# Fitting an antibody Fv to an acidic, partly greasy surface

The surface patch considered here poses a mixed problem. Its loops and one helix carry acidic side chains (Asp110, Asp112, Asp114, Glu115, Glu117, Asp121), and close beside them lie greasy ones (Met88, Ala89, Leu90, Leu122) and the ring of Tyr109. A binder has to answer negative charge and cover hydrophobic surface within the same small footprint.

The target is a TY-Chap domain-containing protein from unclassified Nocardioides, and the binder is an antibody Fv. Structures and outcomes on this page all come from computation; none has been measured.

Binder residues carry the prefix H: (heavy chain) or L: (light chain), while target residues are called such or have no prefix. Numbering runs sequentially along each chain, not by an antibody scheme.

Target sequence: MGNGWQAFGHRLLRELSELPVGASLLVSEPDPEPSPAPARKWWQFTANRPRAVPGCYLQFQRWEEVVRAECVSGAYRVVSESAHAELMALGWSDPATQPARWGTDNYVYDADPDELEPLADLCVQSLELIGAKADAAWTWRVTGSA

Starting design: VH: QVQLQQSGPGLVKPSGTLSLTCAVSGASITRSNIWSWVRQSPGRGLEWIGGITSEGITYYSPSLKSRVTMSVDQPKNQFSLHLTSVTAADTAVYYCARLHAFYAYWGQGTLVTVSS VL: DIQLTQSPSSLSVSVGDRVTITCRASQAISKLVAWYQQKPGKAPKLLLYAVSKLKSGVPSRFSGSGSGTDFTLTISSLQPEDFATYYCQHNNLLIFFGGGTKVEIK

Computed backbone of the complex, before any changes:
Amino acid sequence: MGNGWQAFGHRLLRELSELPVGASLLVSEPDPEPSPAPARKWWQFTANRPRAVPGCYLQFQRWEEVVRAECVSGAYRVVSESAHAELMALGWSDPATQPARWGTDNYVYDADPDELEPLADLCVQSLELIGAKADAAWTWRVTGSA
Amino acid sequence: QVQLQQSGPGLVKPSGTLSLTCAVSGASITRSNIWSWVRQSPGRGLEWIGGITSEGITYYSPSLKSRVTMSVDQPKNQFSLHLTSVTAADTAVYYCARLHAFYAYWGQGTLVTVSS
Amino acid sequence: DIQLTQSPSSLSVSVGDRVTITCRASQAISKLVAWYQQKPGKAPKLLLYAVSKLKSGVPSRFSGSGSGTDFTLTISSLQPEDFATYYCQHNNLLIFFGGGTKVEIK
Repeated sequence: MGNGWQAFGHRLLRELSELPVGASLLVSEPDPEPSPAPARKWWQFTANRPRAVPGCYLQFQRWEEVVRAECVSGAYRVVSESAHAELMALGWSDPATQPARWGTDNYVYDADPDELEPLADLCVQSLELIGAKADAAWTWRVTGSA
Repeated sequence: QVQLQQSGPGLVKPSGTLSLTCAVSGASITRSNIWSWVRQSPGRGLEWIGGITSEGITYYSPSLKSRVTMSVDQPKNQFSLHLTSVTAADTAVYYCARLHAFYAYWGQGTLVTVSS
Repeated sequence: DIQLTQSPSSLSVSVGDRVTITCRASQAISKLVAWYQQKPGKAPKLLLYAVSKLKSGVPSRFSGSGSGTDFTLTISSLQPEDFATYYCQHNNLLIFFGGGTKVEIK
């Protein structure tokens, strides 16, 4: 139902608007029924994403003049070729060709901090494309960093 | 806010090369964006020419692919367009742009005339 | 190769009129469809994205709809500042523009 995503998008916009410089936001769908763990790189044993999780998620890093968004990719769950193509068309960076210095295998999108409403809309559309459910028991975790 | 400032000559001879540069301010060109060129000929609509990522990945309009190259100069925070073998049909206003499904930023436009 | 055909190519209207502009794709496309307004001597300005979402600061008299091959932009009550040329756009790694619709004062 579009109303479920409308509420999610409104909350996402509020959370991003309130995110302090230096803080991060993780928005996670709970794991579905058990599935095989996807391949992981060694740095993914940190607190950011402590295990392979088949549920969908978004991560955000707030810097002074950039909000970096990440959307879970085929490194961690099945993303169809058509979903991948649509995510690329939305403007996400291709995980296969993005710089290693970004330190992630997720889709990346860098937004201006004053354009958060379109960013929230992008993220909602991206979650829909990869099969997330609006009525899932989403967890919303803000962590401070400096 | 992201701002795009264009530079380059406004007159090009037939069979020559059209060359334009776009300077980006308010954002690093190394961000996860695709940097585009669009043109608009007199009395015609907008035509996307192509785009380039900061890592040099290019996407070109099929109709122009054989004559277009684009490049990124990360230290100068700039990206450029080169269109070869120009004719009078290439006379247009050329824009650099950052185009996404959800955002659009445009340069000021440069009229390029192809004339003897 | 996707082609976007706008209609009409131009129209003459009065302030207060309802304006409807259509954009037809040569094949079914996703909802990554945007609408731009352009005034003479200026760069295009984004009005709507994702078929029907208003860009911040765009008046609510602008609306969009459609799916598949047929998309529309509607101005519910034309204002003097709305005389301009309107373009549809579709993004699929490549970018496609419609031919434009010039909205002129009658």

In the starting model, H:Arg31 forms a salt bridge with Asp112, H:Phe102 covers Leu90 and Leu122, and L:Leu32 rests on Ala89 and Leu90. Each variant below is compared with the working design of that moment.

## L:N92Y

L:Asn92 sits in CDR-L3, where it makes only marginal contact with the target's Ala89. The change swaps a small polar side chain for a large aromatic one. The variant is predicted to weaken binding by a wide margin, and the working design stays as it is. The model does not settle on a reliable placement for Tyr92, so there are no new contacts to read. The added bulk may simply not fit.

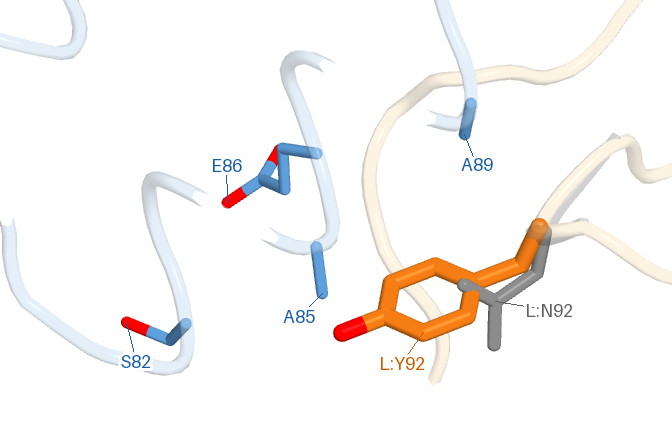
Close-up of L:N92Y, with the old side chain in gray, the new one in orange and the target's Ser82, Ala85, Glu86 and Ala89 in blue. Throughout, dashed lines are the polar contacts of just the one model drawn; the description keeps to bonds found in a majority of the models.

## H:T30L with H:R31S

Both changes fall in CDR-H1. H:Thr30 grazes the target's Trp102, while H:Arg31 lies against Asp110 and pairs with Asp112. Together they are strongly disfavored by the calculation, and neither is kept. The complex is not modelled with confidence. Serine carries no positive charge to offer the two aspartates, which probably hurts, though the leucine could share the blame.

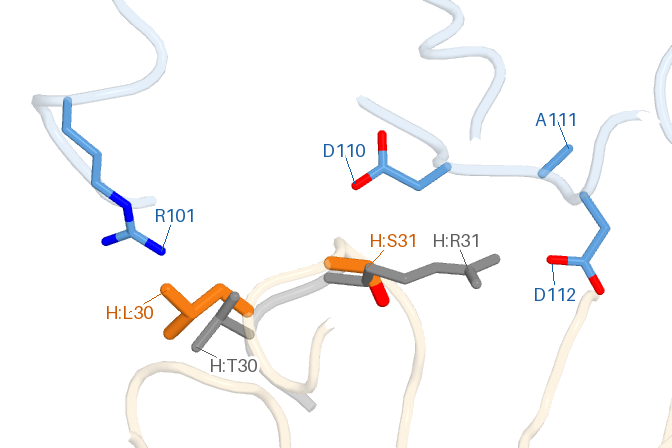
Close-up of H:T30L and H:R31S near the target's Arg101, Asp110, Ala111 and Asp112.

## H:T30G with L:N92S

This variant trims two side chains at the edge of the interface: H:Thr30, which brushes Trp102, and L:Asn92, which brushes Ala89. It ranks far worse than the working design, which is retained. Again the predicted pose is unreliable. Such slight contacts do not explain so large a drop, and the pair cannot be separated.

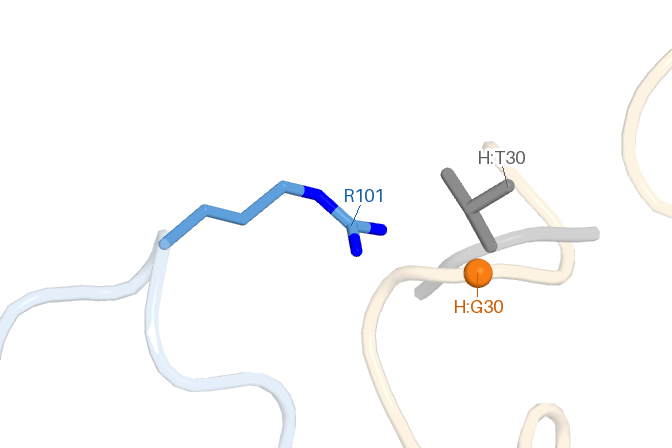
Close-up of H:T30G near the target's Arg101.

## H:I57T with H:F102W

H:Ile57, in CDR-H2, has a faint contact with Thr97. H:Phe102, in CDR-H3, is much more involved, covering Leu90 and Leu122. The predicted effect of the two changes is close to neutral, and the working design is not replaced. Thr57 has no lasting contact. Trp102 of the binder keeps Leu122, adds Asp121 and Gln125, and hydrogen-bonds to the backbone of Pro118, but no longer covers Leu90. H:Arg98 also gains a salt bridge with Asp112. One reading is that another large aromatic side chain can serve at H:102, with gains and losses roughly cancelling.

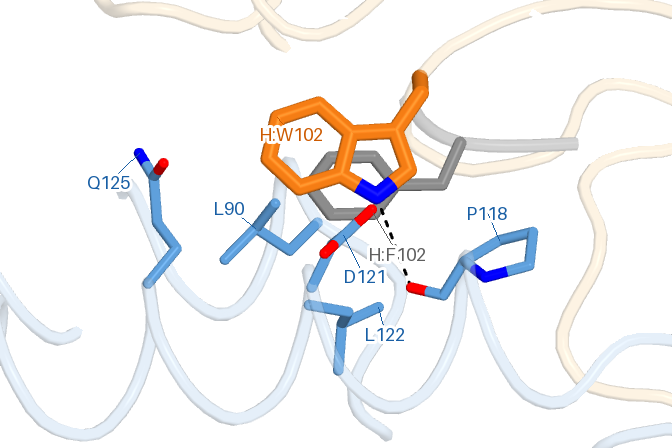
Close-up of H:F102W near the target's Leu90, Pro118, Asp121, Leu122 and Gln125.

## H:R31K with H:E55F

H:Arg31 still has its contacts with Asp110 and Asp112 here, and H:Glu55, in CDR-H2, rests on Pro99. The variant replaces the first with another positively charged residue and the second with an aromatic one. It underperforms in silico by a large margin and is set aside. No dependable pose emerges. Lysine keeps the charge, so loss of charge at H:31 cannot be the explanation; whether lysine or phenylalanine does the damage remains open.

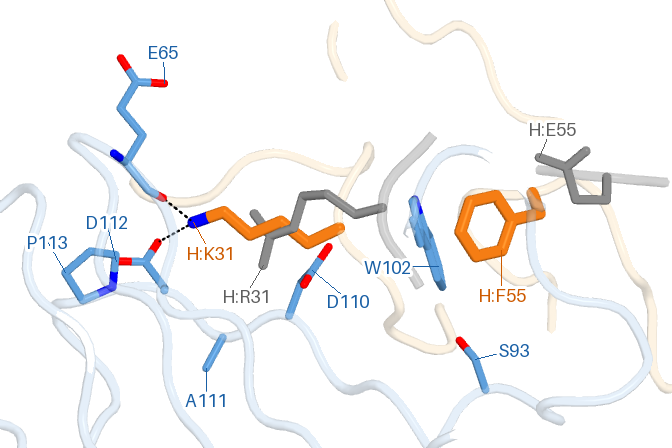
Close-up of H:R31K and H:E55F near the target's Glu65, Ser93, Trp102, Asp110, Ala111, Asp112 and Pro113.

## L:S30E

L:Ser30, in CDR-L1, lies at the fringe of the interface, just reaching the target's Glu86. Glutamate puts a negative charge there. Binding is predicted to be much weaker, and the serine stays. The variant's own pose is too uncertain to interpret, but repulsion between two like charges is a plausible cause.

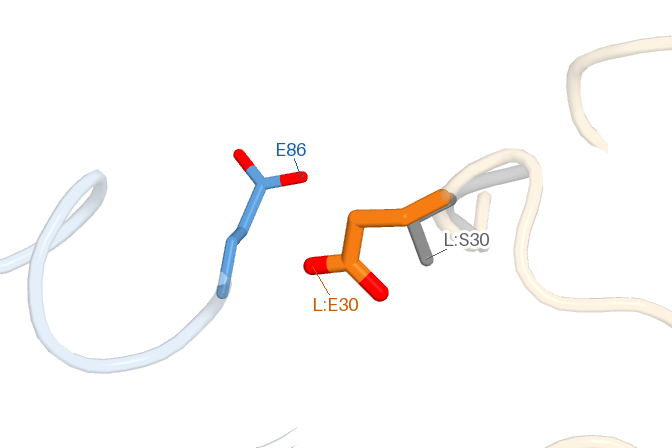
Close-up of L:S30E near the target's Glu86, with the variant laid onto the earlier design's pose.

## H:N33Y with H:H100N and L:S56K

Three changes come together. H:Asn33, in CDR-H1, has a weak contact with Asp110; H:His100, in CDR-H3, packs against Tyr109; L:Ser56, in CDR-L2, has no steady contact. The combination is predicted to strengthen binding and becomes the working design. Tyr33 lightly meets Tyr109, Ala111, Asp112 and Glu115, and Asn100 lightly meets Tyr109, Glu115 and Pro118. Lys56 stays clear of the target. H:Arg98 gains a salt bridge with Asp112, while L:Asn91 loses its hydrogen bond to the backbone of Ala89. The new charge pairing probably helps, but no single change can be credited.

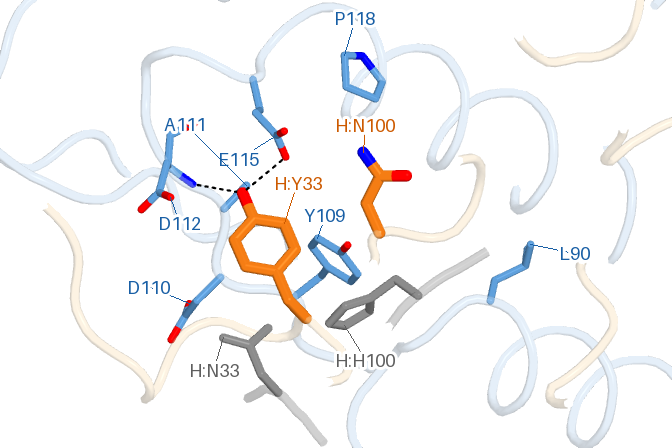
Close-up of H:N33Y and H:H100N near the target's Leu90, Tyr109, Asp110, Ala111, Asp112, Glu115 and Pro118.

## L:L93W

In the working design, L:Leu93 of CDR-L3 packs against the target's Ala89. Tryptophan is also hydrophobic but considerably larger. The calculation places this variant far below the working design, which carries on unchanged. The pose is not trustworthy enough to show where Trp93 goes. Since greasy character is kept, excess size is the likelier problem.

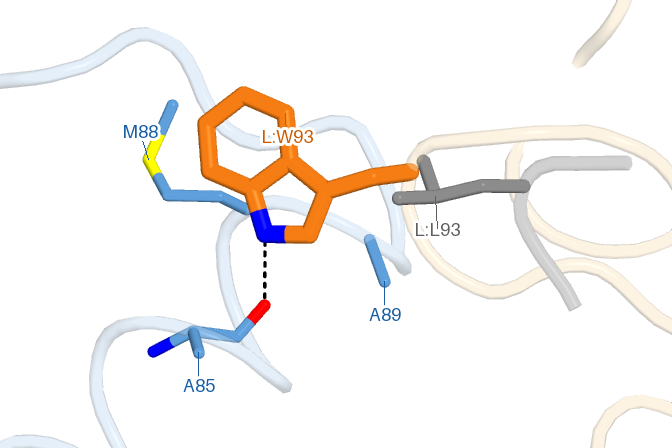
Close-up of L:L93W near the target's Ala85, Met88 and Ala89.

## H:A104F

H:Ala104 belongs to CDR-H3 but has no steady contact with the target. The change gives it a large aromatic side chain. This variant far outperforms its predecessor in silico, and Phe104 is carried forward. Yet Phe104 does not reach the target steadily either; the one listed gain is H:Ser32 packing on Asp110. That hardly accounts for the size of the effect. The hydrophobic ring may support the binder's own loop, but the contacts cannot confirm it.

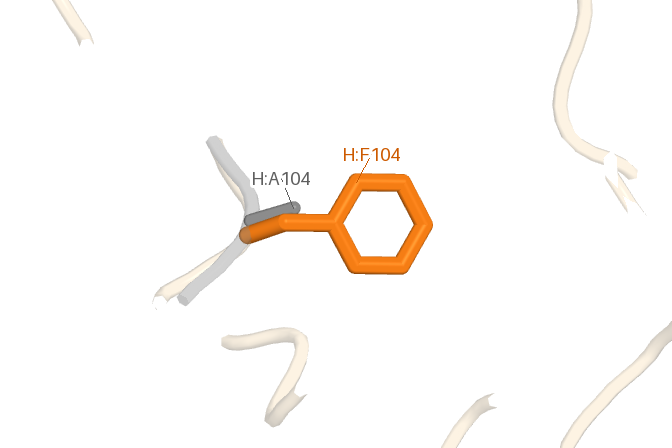
Close-up of H:A104F, where no target residue is close enough to be drawn.

## H:S32V with H:R98N and H:Y103I

All three positions are busy in the working design. H:Ser32 packs on Tyr109 and Asp110 and hydrogen-bonds to the backbone of Asp110. H:Arg98 forms salt bridges with Asp112 and Glu115, and H:Tyr103 covers Pro118. Changing them together is predicted to cost a great deal of affinity, so all three originals remain. No confident pose is left to examine. Valine's side chain cannot hydrogen-bond and asparagine has no charge, so lost polar contacts are a reasonable suspicion, without a verdict on any one change.

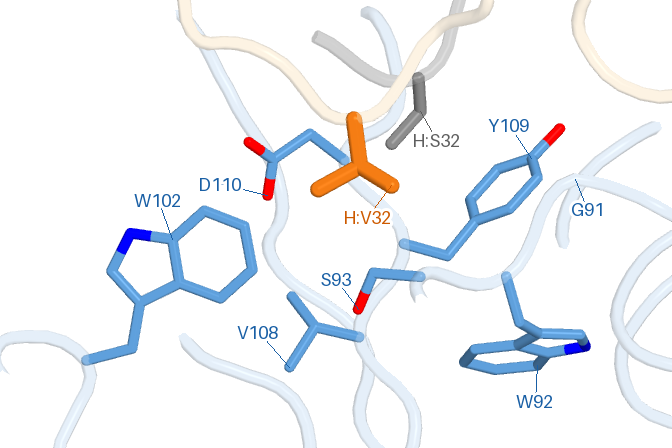
Close-up of H:S32V near the target's Gly91, Trp92, Ser93, Trp102, Val108, Tyr109 and Asp110.

## H:R31S

Here serine at H:31 is tested alone. In the working design, H:Arg31 packs on the target's Trp102 and Asp110. The variant ranks far worse, and arginine is retained. Ser31 has no steady contact, the whole pose shifts, and H:Phe102 loses its packing on Gln125. Serine is probably too short, and lacks the charge, to replace arginine beside Asp110.

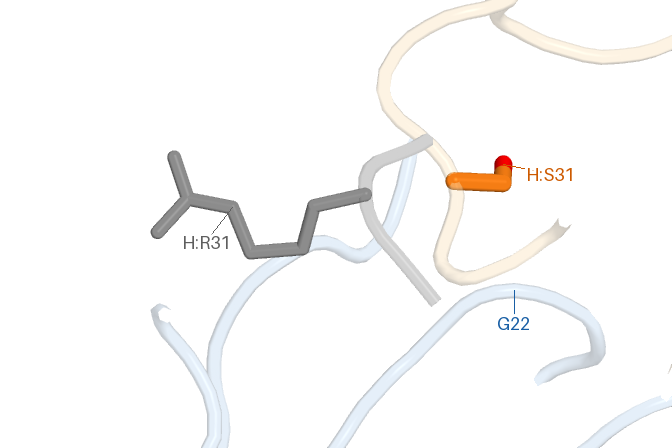
Close-up of H:R31S near the target's Gly22, with the old binder laid onto the new pose.

## H:E55P with H:Y103A

H:Glu55 now has only a glancing contact with the target's Trp102, whereas H:Tyr103 packs on Pro118. The two changes together are heavily disfavored by the calculation and are dropped. Neither Pro55 nor Ala103 holds a steady contact. H:Arg31 gains packing on Asp112, but H:Phe102 loses Pro118 and Gln125. Alanine has no ring with which to cover Pro118, a likely part of the loss, although proline at H:55 may contribute.

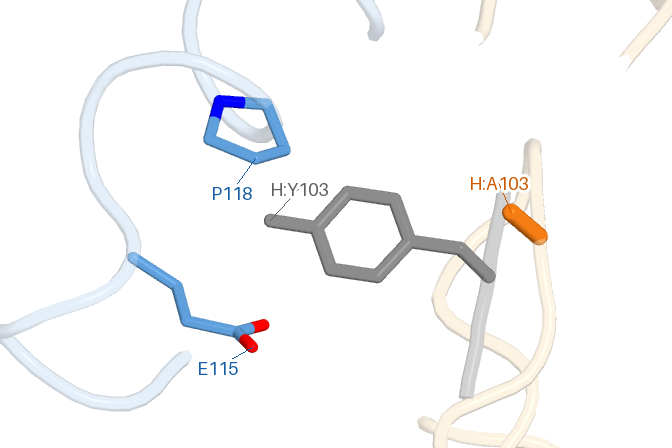
Close-up of H:Y103A near the target's Glu115 and Pro118.

## H:T30I with L:N91Q

H:Thr30 makes slight contact with Asp110 in the working design, and L:Asn91 has no steady contact at all. The predicted effect of changing both is positive, and the pair joins the working design. Neither Ile30 nor Gln91 touches the target steadily, so the contacts leave the improvement unexplained, and it belongs to the pair rather than to either change.

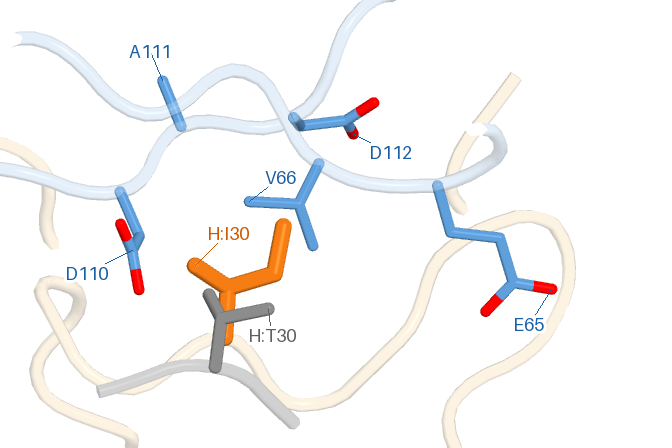
Close-up of H:T30I near the target's Glu65, Val66, Asp110, Ala111 and Asp112.

## H:S32I

H:Ser32 packs on Tyr109 and Asp110, and its side chain hydrogen-bonds to the backbone of Asp110. Isoleucine is larger and purely hydrophobic. Binding is predicted to weaken severely, and serine keeps its place. The variant yields no reliable pose. Isoleucine's side chain cannot make the hydrogen bond, which is the simplest explanation, though its extra bulk may matter too.

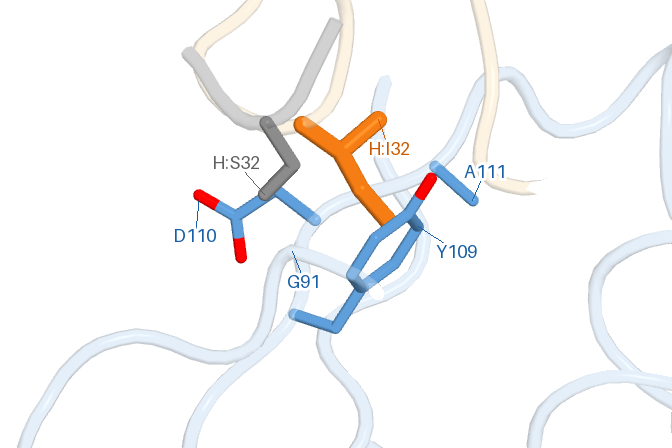
Close-up of H:S32I near the target's Gly91, Tyr109, Asp110 and Ala111, with the variant laid onto the earlier design's pose.

## H:R98Q with H:Y103W

H:Arg98 bridges to both Asp112 and Glu115, and H:Tyr103 packs on Pro118. The variant makes the first neutral and exchanges one aromatic for another at the second. It ranks far below the working design, which is unaltered. Trp103 still covers Pro118, but Gln98 has no steady contact. The backbone of H:Ala101 gains a hydrogen bond to Tyr109, and L:Leu93 packs on Met88. Against that, H:Tyr33 leaves Ala111, H:Asn100 loses its hydrogen bond to Glu115, and L:Lys53 loses its salt bridge with Glu117. The missing charge at H:98 is the likeliest culprit, though not an isolated one.

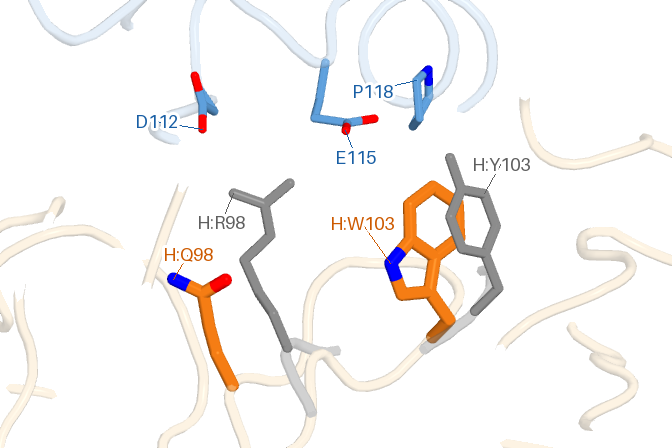
Close-up of H:R98Q and H:Y103W near the target's Asp112, Glu115 and Pro118.

## H:N100V

H:Asn100 hydrogen-bonds to the target's Glu115. Valine is similar in size but nonpolar. The variant is predicted to bind less well, a plain loss rather than a drastic one, and asparagine stays. Val100 packs on Pro118 instead. H:Tyr33 gains a hydrogen bond to Asp112 and H:Phe102 regains Leu90, but H:Tyr33 leaves Ala111, H:Arg98 loses its salt bridge with Asp112, and H:Ala101 no longer packs on Leu90. Valine's side chain cannot hydrogen-bond to Glu115, which fits the result.

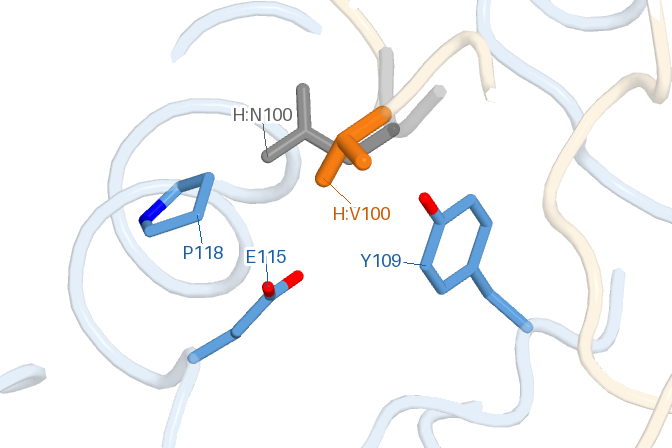
Close-up of H:N100V near the target's Tyr109, Glu115 and Pro118.

## The final design

The best design overall is the working design that emerged from H:T30I with L:N91Q. It also carries H:N33Y, H:H100N, L:S56K and H:A104F, and is predicted to bind far more strongly than the starting design.

Final design: VH: QVQLQQSGPGLVKPSGTLSLTCAVSGASIIRSYIWSWVRQSPGRGLEWIGGITSEGITYYSPSLKSRVTMSVDQPKNQFSLHLTSVTAADTAVYYCARLNAFYFYWGQGTLVTVSS VL: DIQLTQSPSSLSVSVGDRVTITCRASQAISKLVAWYQQKPGKAPKLLLYAVSKLKKGVPSRFSGSGSGTDFTLTISSLQPEDFATYYCQHQNLLIFFGGGTKVEIK

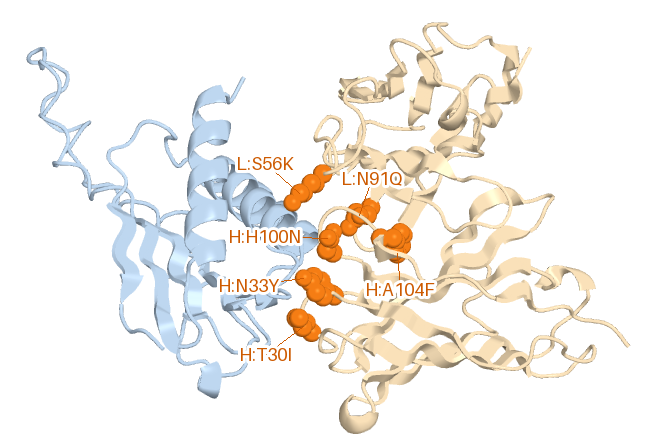
The whole final complex, with the target in pale blue, the binder in pale orange and the side chains that differ from the start as orange spheres.

## What this target wants from a binder

The predictions favor positive charge facing the acidic loop. H:Arg31 beside Asp110 is the best supported case, since serine fails there even alone; lysine fails too, but only alongside another change. H:Arg98, which bridges Asp112 and Glu115, appears to need its charge, although both neutral replacements came with other changes. L:Lys53 pairs with Glu117 and Asp121 in the final model, but was never varied.

Small polar side chains suit two neighboring spots. H:Ser32 hydrogen-bonds to the backbone of Asp110, and isoleucine alone is strongly disfavored. H:Asn100 reaches Glu115, and valine is a poorer substitute.

Greasy and aromatic groups belong around Leu90, Pro118 and Leu122. H:Phe102 covers Pro118 and Leu122, and tryptophan there looks tolerable. H:Tyr103 covers Pro118; its role is plausible but untested alone. On the light chain, L:Leu93 fits against Ala89 where tryptophan does not.

What to avoid, by these predictions, is added negative charge near Glu86 and added bulk at L:92 or L:93. Residues away from the contact surface still deserve attention: H:Phe104 brings a large predicted gain without steadily touching the target.